Designing a nanobody against 4-carboxymuconolactone decarboxylase

The target, 4-carboxymuconolactone decarboxylase from Actinomycetota: MGKFDDLPETRRRGLEKMEQVYGFDMTDGSGDFFRYTADHLFAEIWERPGLTDRDRRLLLIGMLAGQGAADVLGIQVPAAHAAGELDDEALREIVVFLSHYAGWPQGARLNSIVEETIAKARRHRGDAG

The starting nanobody: EVQLVESGGGVVQPGRSLRLSCAASGFSFLGDFMHWVRQAPGKGLEWIGYIRIFGIVKYNPSLKSLVTISRDDSTNTLYLQMNSLRAEDTAIYYCAKQDLRNKKPGEIEYFDYWGKGTLVTVSS

Here is the predicted structure of the unmutated complex.
């Protein structure tokens, strides 16, 4: 199987972790930015003990909501949900909490992303809502 | 609604450079594959390359030395830089979007949305 088996071990581990975190297939890239992203951020920093993947996800969602980074939230929220890190209830609690810290305009954007994520996941499971 | 609008086409002399733009709206630009495709007069579609998250790019091997694809996430704009243009580079140039979860990146029949194209004419 190993679609990355031709790559150095560190690069392979980084790409595999990126797939786990983002919930979509990765391809190898080039350049220094990609090297630090794959070989260091994902192969090393995301693997440090002391925080789980879920912990790191929550930190990212909070930061992104505060920054107004709706496009990146649109990747991170569905990825967290699909990975089983944050279920429907947890996502809705995050909206409530972050609306009070990041403000209601940013909370509304996050809420749209969360509710779309939940609705899309229900359709994939065949749930008749 | 997903919209892709190309611009920057026109008449250019052989040997010159040209940069095309594609303004994207209505979707998460950051995560999807964003492609450039061209169609020369009387020819089929030719895939040029894509860019995706993390700045990952892939090019048609026959065009790799002639083109650079980039994007500006702050303006949701895709770019195609073309250098050393030749008469055979005359074509309509399209940008296209492909879903980030697609297993066959670069296969034209799996592109979800297309712009209307911008004409580049390389003429002496």
């Amino acid at each position: 199987m190993g679609k990355f088996d031709d790559l150095p071990e560190t690069r392979r581990r980084g790409l595999e972790k990126m797939e786990q975190v983002y919930g979509f297939d990765m391809t190898d890239g080039s350049g220094d930015f990609f090297r630090y992203t794959a070989d260091h951020l994902f192969a090393e920093i995301w693997e440090r003990p002391g925080l789980t993947d879920r912990d790191r996800r929550l930190l990212l969602i909070g930061m992104l909501a505060g920054q107004g980074a709706a496009d990146v939230l649109g990747i991170q929220v569905p990825a967290a949900h699909a990975a089983g890190e944050l279920d429907d209830e947890a996502l809705r609690e995050i909206v409530v909490f972050l609306s009070h810290y990041a403000g209601w305009p940013q909370g509304a954007r996050l809420n749209s992303i969360v509710e779309e994520t939940i609705a899309k996941a229900r359709r994939h499971r065949g749930d008749a809502g | 609604e997903v919209q892709l609008v190309e611009s920057g086409g026109g008449v250019v002399q052989p040997g010159r450079s040209l940069r095309l733009s594609c303004a994207a709206s209505g979707f998460s630009f950051l995560g999807d594959f964003m492609h450039w495709v061209r169609q020369a007069p009387g020819k089929g579609l030719e895939w040029i390359g894509y860019i995706r998250i993390f700045g990952i790019v892939k090019y048609n091997p026959s065009l790799k030395s002639l083109v650079t694809i980039s994007r500006d996430d702050s303006t949701n704009t895709l770019y195609l830089q073309m250098n050393s243009l030749r008469a055979e580079d005359t074509a309509i140039y399209y940008c296209a979007k492909q879903d980030l979860r697609n297993k066959k990146p670069g296969e034209i029949e799996y592109f979800d949305y297309w712009g209307k194209g911008t004409l580049v004419t390389v003429s002496s």

The site comprises a target loop, Gly23 to Gly29, and neighbouring helices bearing Met18, Tyr22, Phe34 and Ile75. At the start, binder Phe54 nestles against target Met18, Tyr22, Met26, Phe34 and Thr37, while binder Arg52, Ile53 and Leu100 gather around target Phe24. Numbering is sequential along each chain and follows no antibody scheme. All structures and outcomes here are computed, with each predicted complex judged at its interface; nothing is measured.

Variant 1. What happens if we change Phe29 to Ile and Leu30 to Phe in CDR1, and Ile56 to Leu in CDR2? Prediction: the variant ranks better and becomes the best design so far. Binder Phe30 keeps leucine's contact with target Val72 and also reaches Ile75, plausibly covering more hydrophobic surface. Binder Leu56 holds target Phe34 but leaves Gly29, and binder position 29 still has no steady partner. Binder Arg52 and Phe54 stop packing against target Phe24 and Thr37, respectively. All three mutations carry forward, their individual contributions unknown.

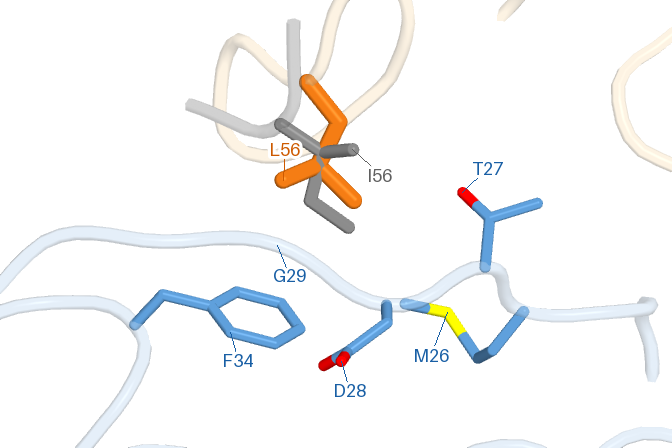
Binder Ile56 to Leu, with the old side chain gray, the new one orange, and target Met26 to Gly29 and Phe34 blue. Each close-up shows one of several predicted models, with close polar atoms joined by dashes; the text follows the consensus of the predictions, so the two can differ.

Variant 2. How does the binder fare with Arg52 to Trp, Phe54 to His and Leu56 to His in CDR2, plus Arg101 to Gly in CDR3? Prediction: it ranks far worse, and no reliable complex emerges. Binder Phe54 and Leu56 otherwise share target Phe34, so polar histidines may suit that oily patch poorly, though the other mutations could matter too.

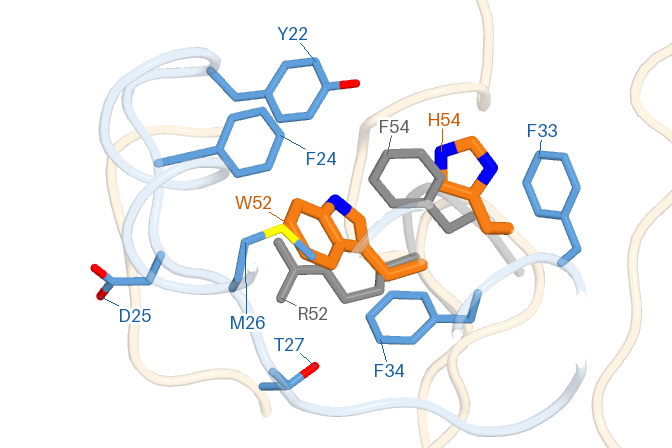
Binder Phe54 to His and Arg52 to Trp, overlaid on the earlier pose near target Tyr22, Phe24 and Phe34.

Variant 3. What about Tyr50 to Arg, Arg52 to Tyr and Ile53 to Phe, all in CDR2? Prediction: binding is expected to suffer greatly, and the binder's placement is uncertain. The arginine that hydrogen-bonds to the backbone of target Asp25 is gone, and a ring replacing binder Ile53 might crowd target Phe24.

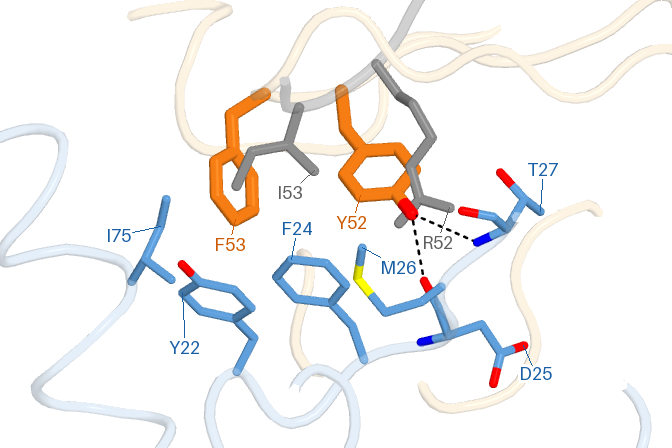
Binder Arg52 to Tyr and Ile53 to Phe beside target Tyr22, Phe24 and Asp25.

Variant 4. What does Arg101 to Trp do by itself in CDR3? Prediction: it underperforms badly in silico. The arginine only grazes target Tyr22 to Phe24, Ile75, Pro78, Ala79 and Ala82. An indole looks suited to this largely nonpolar surface, yet no dependable pose results, and the contacts do not explain why.

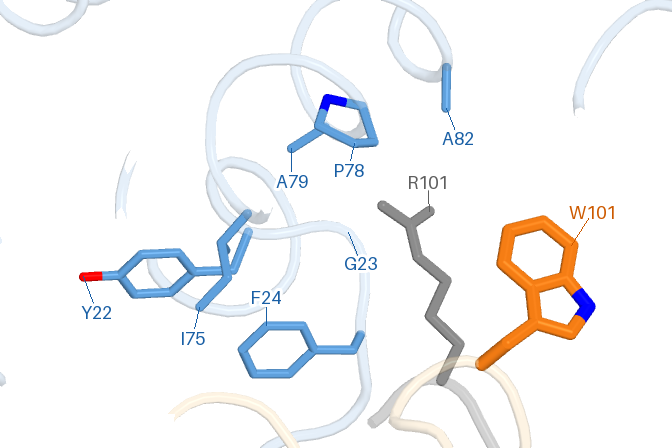
Binder Arg101 to Trp, superimposed on the earlier pose among target Tyr22, Phe24, Ile75 and Pro78.

Variant 5. And Lys103 to Leu, further along CDR3? Prediction: modelled binding is sharply reduced, with no trustworthy pose. The lysine forms a salt bridge with target Asp25. Leucine cannot pair with a carboxylate, which suggests that this version of the interface leans on the charge pair.

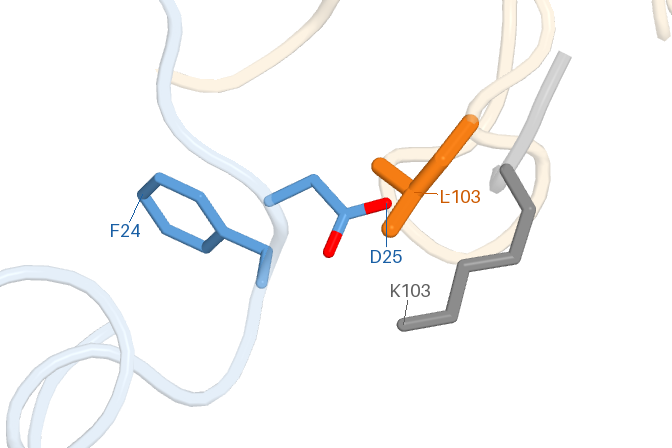
Binder Lys103 to Leu, laid onto the earlier pose beside target Phe24 and Asp25.

Variant 6. What follows from shortening a CDR3 side chain, Leu100 to Val? Prediction: computed binding is essentially unchanged, and the mutation is not kept. Valine rests against target Phe24 as leucine does, while binder Phe54 picks up target Phe33 and Thr37. Either aliphatic side chain seems adequate here.

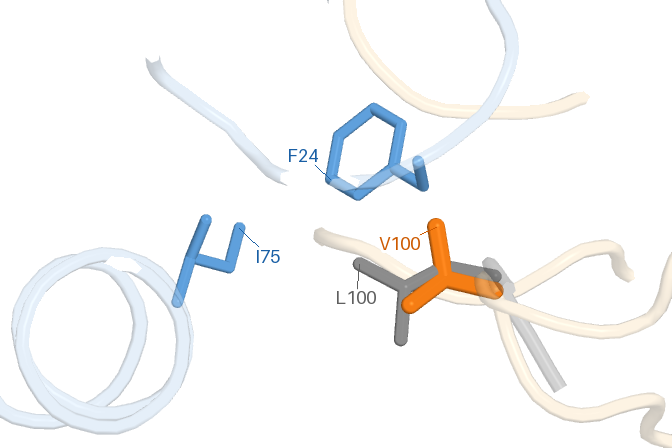
Binder Leu100 to Val with target Phe24 and Ile75.

Variant 7. How do Gly31 to Ser and Phe33 to Tyr in CDR1 combine with Arg101 to Trp and Gly106 to Arg in CDR3? Prediction: the set ranks far worse and cannot be placed with confidence. Beforehand, binder Gly31 just brushes target Ile75, and binder Phe33 and Gly106 have no steady partners. The result resembles that of the tryptophan alone.

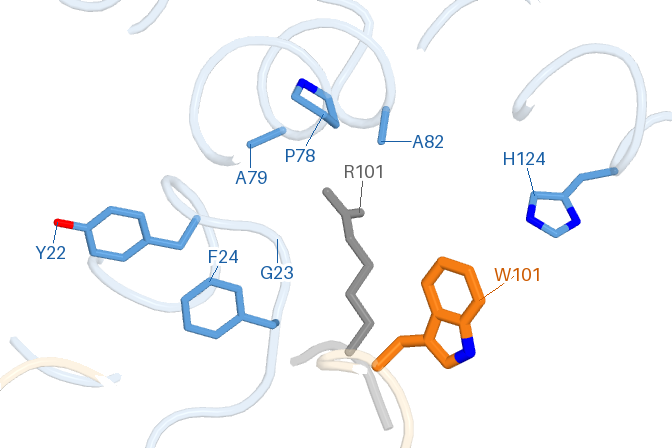
Binder Arg101 to Trp, overlaid on the earlier pose near target Phe24, Pro78 and His124.

Variant 8. What if Arg101 to Trp comes with Phe30 to Leu in CDR1 and Lys58 to Asn in CDR2? Prediction: this is expected to hurt severely, and the pose is unresolved. The ring spanning target Val72 and Ile75 is removed, whereas binder Lys58 has no lasting contact to lose. The tryptophan alone could account for the drop.

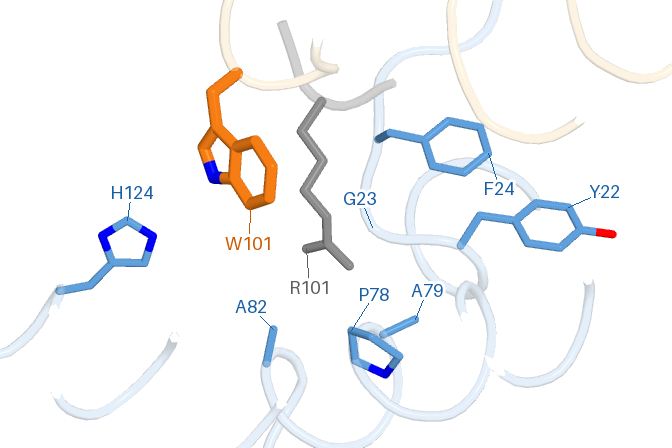
Binder Arg101 to Trp, set onto the earlier pose beside target Tyr22, Ala79 and Ala82.

Variant 9. What is the effect of Phe54 to Val alone in CDR2? Prediction: it ranks far worse, with no convincing complex. In the best design so far, the ring lies against target Met18, Tyr22, Met26 and Phe34. Valine is hydrophobic too, but probably too short to fill that pocket.

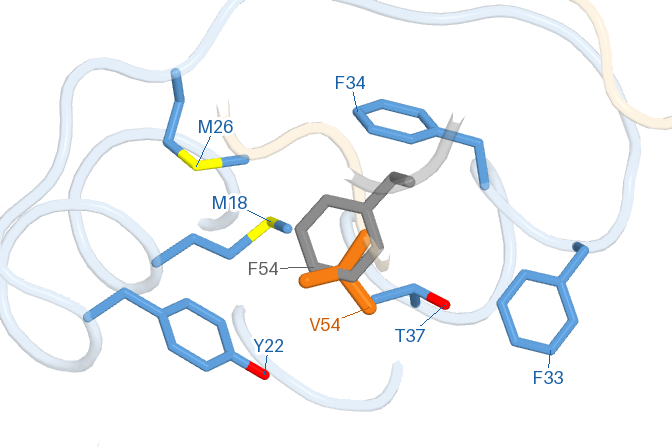
Binder Phe54 to Val among target Met18, Tyr22, Met26 and Phe34.

Variant 10. Where do Arg52 to Phe, Arg101 to Trp and Ile108 to Pro leave the binder? Prediction: it underperforms heavily in silico and finds no clear position. Phenylalanine cannot supply arginine's side-chain hydrogen bonding near target Asp25. Binder Ile108 makes no steady contact, but proline might reshape CDR3. These possibilities cannot be separated from the tryptophan's effect.

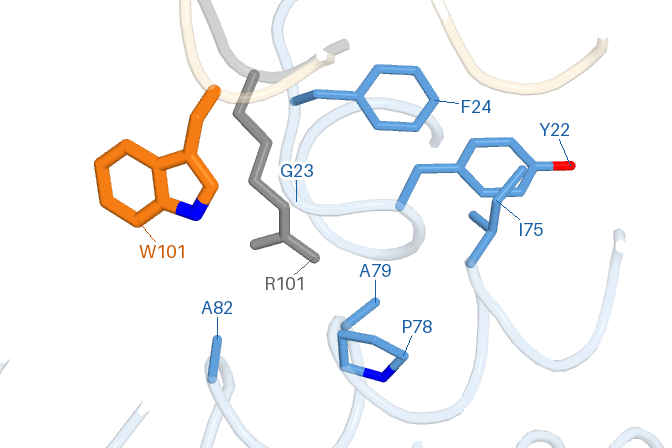
Binder Arg101 to Trp, superimposed on the earlier pose near target Gly23, Phe24 and Ile75.

Variant 11. What comes of Tyr50 to Gln, Arg52 to Val, Ile53 to Phe and Lys103 to Gly? Prediction: modelled binding is greatly reduced, and no pose is secure. Target Asp25 loses both its hydrogen-bonding arginine and its salt-bridging lysine, perhaps with nothing to compensate. The binder's packing against target Phe24 may also be disturbed.

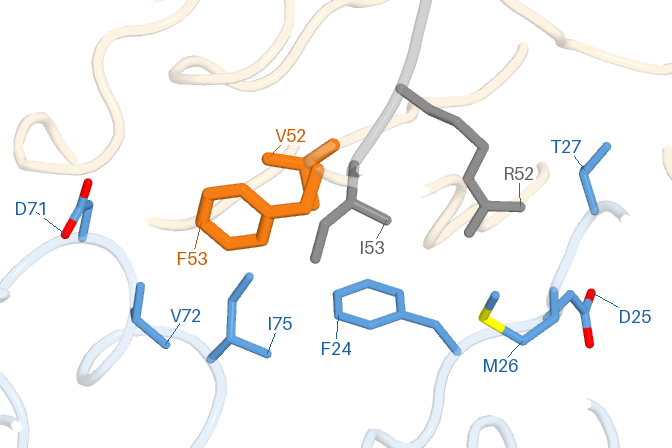
Binder Arg52 to Val and Ile53 to Phe beside target Phe24, Asp25 and Ile75.

Variant 12. What if Gly31 to Ser, Arg52 to Met and Gly55 to Asp accompany Arg101 to Trp? Prediction: the variant ranks far better, and all four mutations enter the best design so far. Where arginine only skims the surface, binder Trp101 lies against target Gly23, Phe24, Ile75, Pro78, Ala79 and Ala82 and hydrogen-bonds to the Tyr22 backbone. Binder Met52 trades the hydrogen bond to target Asp25 for packing against Phe24. Binder Ser31 meets target Ile75, and binder Asp55 has no steady partner. Elsewhere, binder Ile53 gains target Tyr22, binder Phe54 exchanges target Met26 for Phe33 and Thr37, and binder Lys103 loses its salt bridge. Since tryptophan alone ranks far worse, its companions may let it settle in, with nonpolar packing replacing the polar links.

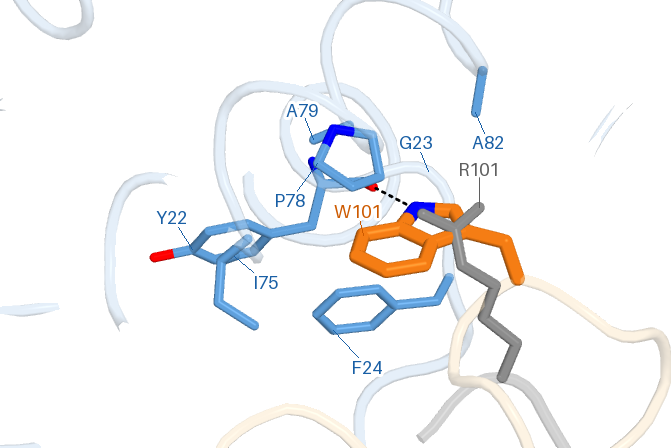
Binder Arg101 to Trp with target Tyr22 to Phe24, Ile75, Pro78, Ala79 and Ala82.

Variant 13. How does this design respond to Ser31 to Thr, Phe33 to Leu, Leu56 to Phe and Asp99 to Asn? Prediction: the set is expected to hurt greatly, leaving no reliable pose. Neutral asparagine cannot keep the salt bridge from CDR3 to target Lys120, and a ring may fit less well than binder Leu56 against target Thr27 and Phe34. Neither cause is isolated.

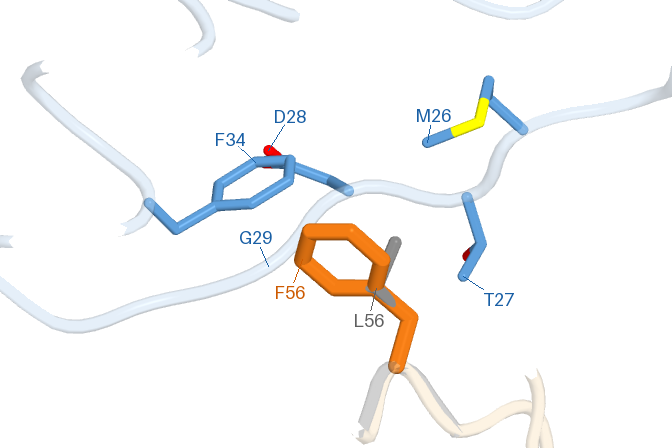
Binder Leu56 to Phe, overlaid on the earlier pose near target Thr27, Gly29 and Phe34.

Variant 14. What about Ile53 to Tyr and Phe54 to Trp in CDR2, with Leu100 to Met and Asn102 to Thr in CDR3? Prediction: it ranks far worse, and the arrangement of the complex is uncertain. Every replaced residue touches the target, including binder Asn102 at target His124. The larger aromatics may overfill the space around target Tyr22.

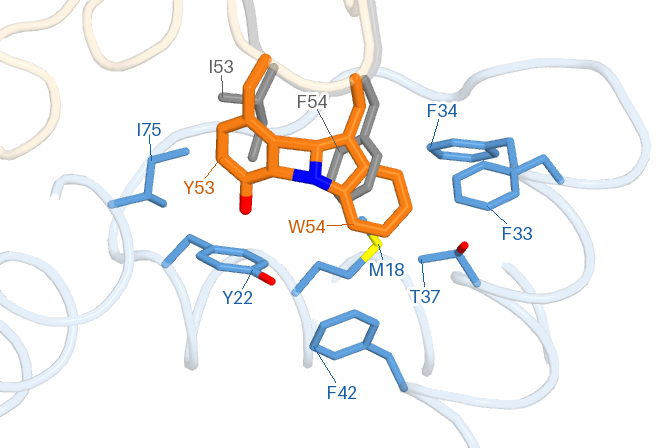
Binder Phe54 to Trp and Ile53 to Tyr among target Met18, Tyr22, Phe33 and Phe34.

Variant 15. What do Met52 to Ile, Val57 to Thr and Gly106 to Arg do together? Prediction: computed binding is much reduced. Binder Ile52 still meets target Phe24, now joined by binder Phe33, but binder Trp101 loses target Gly23 and Phe24. Binder position 57 still grazes target Thr27, and position 106 remains without a partner. The tryptophan's poorer seating may explain the loss, perhaps because branched isoleucine packs differently from flexible methionine.

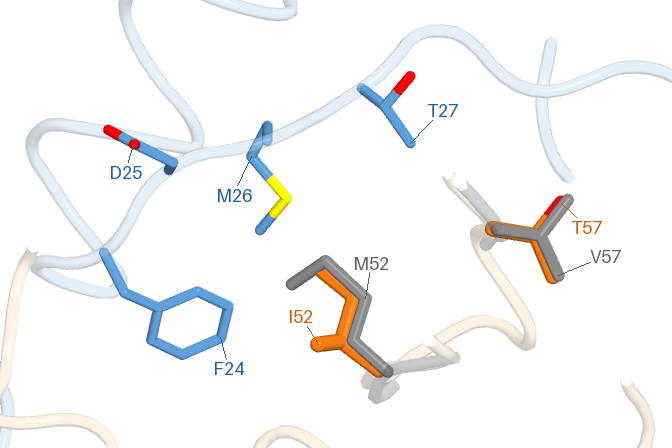
Binder Met52 to Ile and Val57 to Thr beside target Phe24 to Thr27.

Variant 16. How does the binder take Phe33 to Leu, Tyr50 to Pro, Phe54 to Leu and Val57 to Tyr? Prediction: it underperforms by a wide margin in silico, without a credible pose. Leucine replaces the ring lodged against target Met18, Tyr22, Phe33, Phe34 and Thr37, while proline may distort the strand leading into CDR2. The other replaced residues only skim target Asp25 or Thr27.

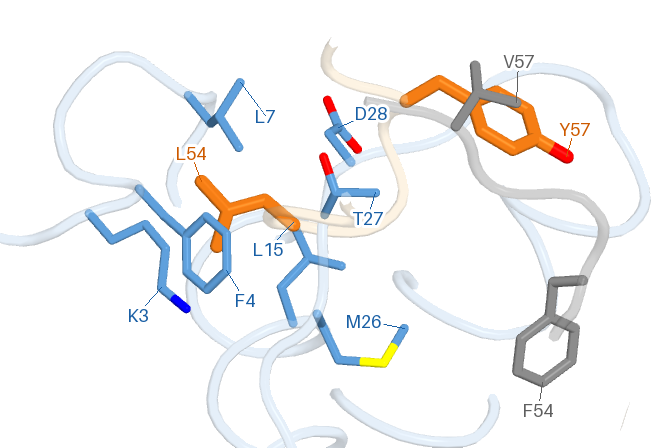
Binder Phe54 to Leu and Val57 to Tyr, laid onto the earlier pose with target Phe4, Leu15, Met26 and Thr27.

Variant 17. What results from binder Phe33 to Trp, Val57 to Ile and Leu100 to Val? Prediction: the variant ranks worse. Binder Trp33 now presses on target Asp25, while binder Ile57 and Val100 keep their predecessors' contacts and Phe54 regains target Met26. However, binder Ile53 leaves target Tyr22, and binder Trp101 loses target Ile75 and swaps its Tyr22 hydrogen bond for packing. Those losses plausibly outweigh the gains.

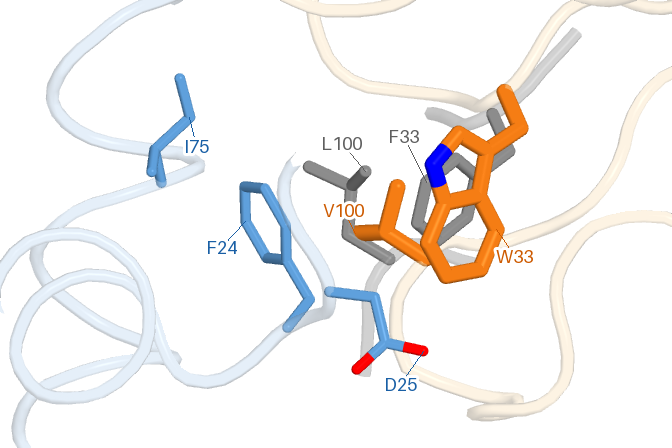
Binder Leu100 to Val and Phe33 to Trp with target Phe24, Asp25 and Ile75.

Variant 18. What does Val57 to Thr do on its own in CDR2? Prediction: it outperforms the best design so far in silico and is kept. Threonine, like valine, hardly reaches target Thr27, and the new packing lies elsewhere, between binder Asp99 and target His124. The local contacts do not explain the gain, but the result suggests that variant 15 suffers from its other mutations or their combination.

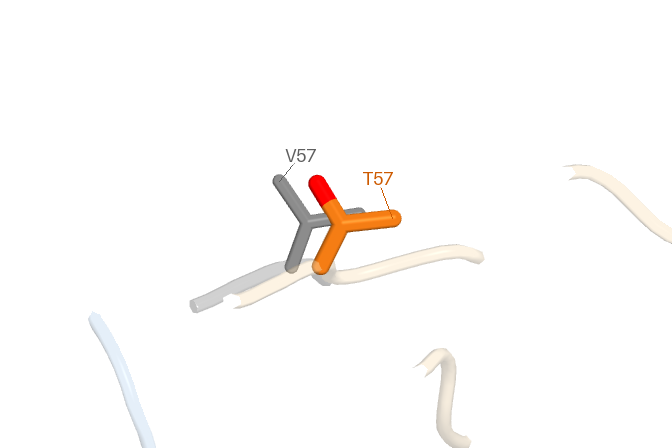
Binder Val57 to Thr, with no target residue near enough to be drawn.

Variant 18 is the best design overall: EVQLVESGGGVVQPGRSLRLSCAASGFSIFSDFMHWVRQAPGKGLEWIGYIMIFDLTKYNPSLKSLVTISRDDSTNTLYLQMNSLRAEDTAIYYCAKQDLWNKKPGEIEYFDYWGKGTLVTVSS

It carries Phe29 to Ile, Leu30 to Phe, Gly31 to Ser, Arg52 to Met, Gly55 to Asp, Ile56 to Leu, Val57 to Thr and Arg101 to Trp. It ranks far better than the start, and its interface is predicted with moderate confidence.

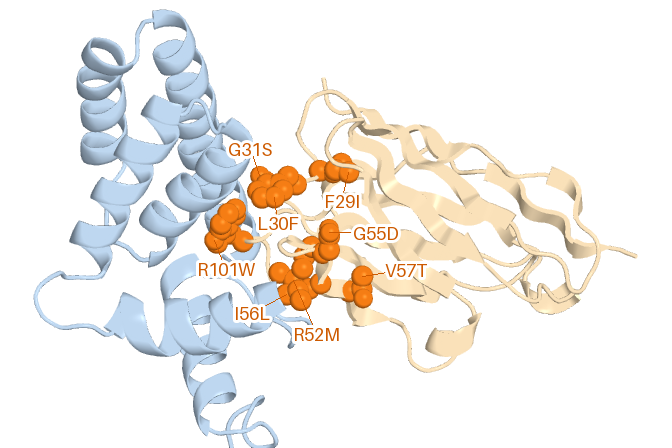
The final complex, with the target pale blue, the binder pale orange, and side chains that differ from the start as orange spheres.

So what does this target want from a binder? The predictions favor two aromatic anchors. Binder Phe54 occupies the pocket around target Met18, Tyr22 and Phe34. Binder Trp101 spans target Phe24 and the helix from Ile75 to Ala82, adding a backbone hydrogen bond, but it is favored only in designs that also carry Ser31, Met52 and Asp55.

Around these anchors, the predictions favor medium-sized nonpolar side chains at binder positions 52, 53 and 100 against target Phe24, leucine at 56 against target Phe34, and phenylalanine at 30 against target Ile75. At the polar rim, binder Asp99 pairs with target Lys120 and His124, and binder Ser28 hydrogen-bonds to target Asp71, although binder Lys97 leaves a like charge near target Lys120.

The predictions disfavor shrinking binder Phe54, and removing the salt bridge to target Asp25 without new packing to replace it. Combinations that put aromatics at binder positions 52 or 53, or that loosen Trp101, also rank worse. A side chain is best judged alongside its neighbours, since the same tryptophan ranks far worse alone and far better in suitable company.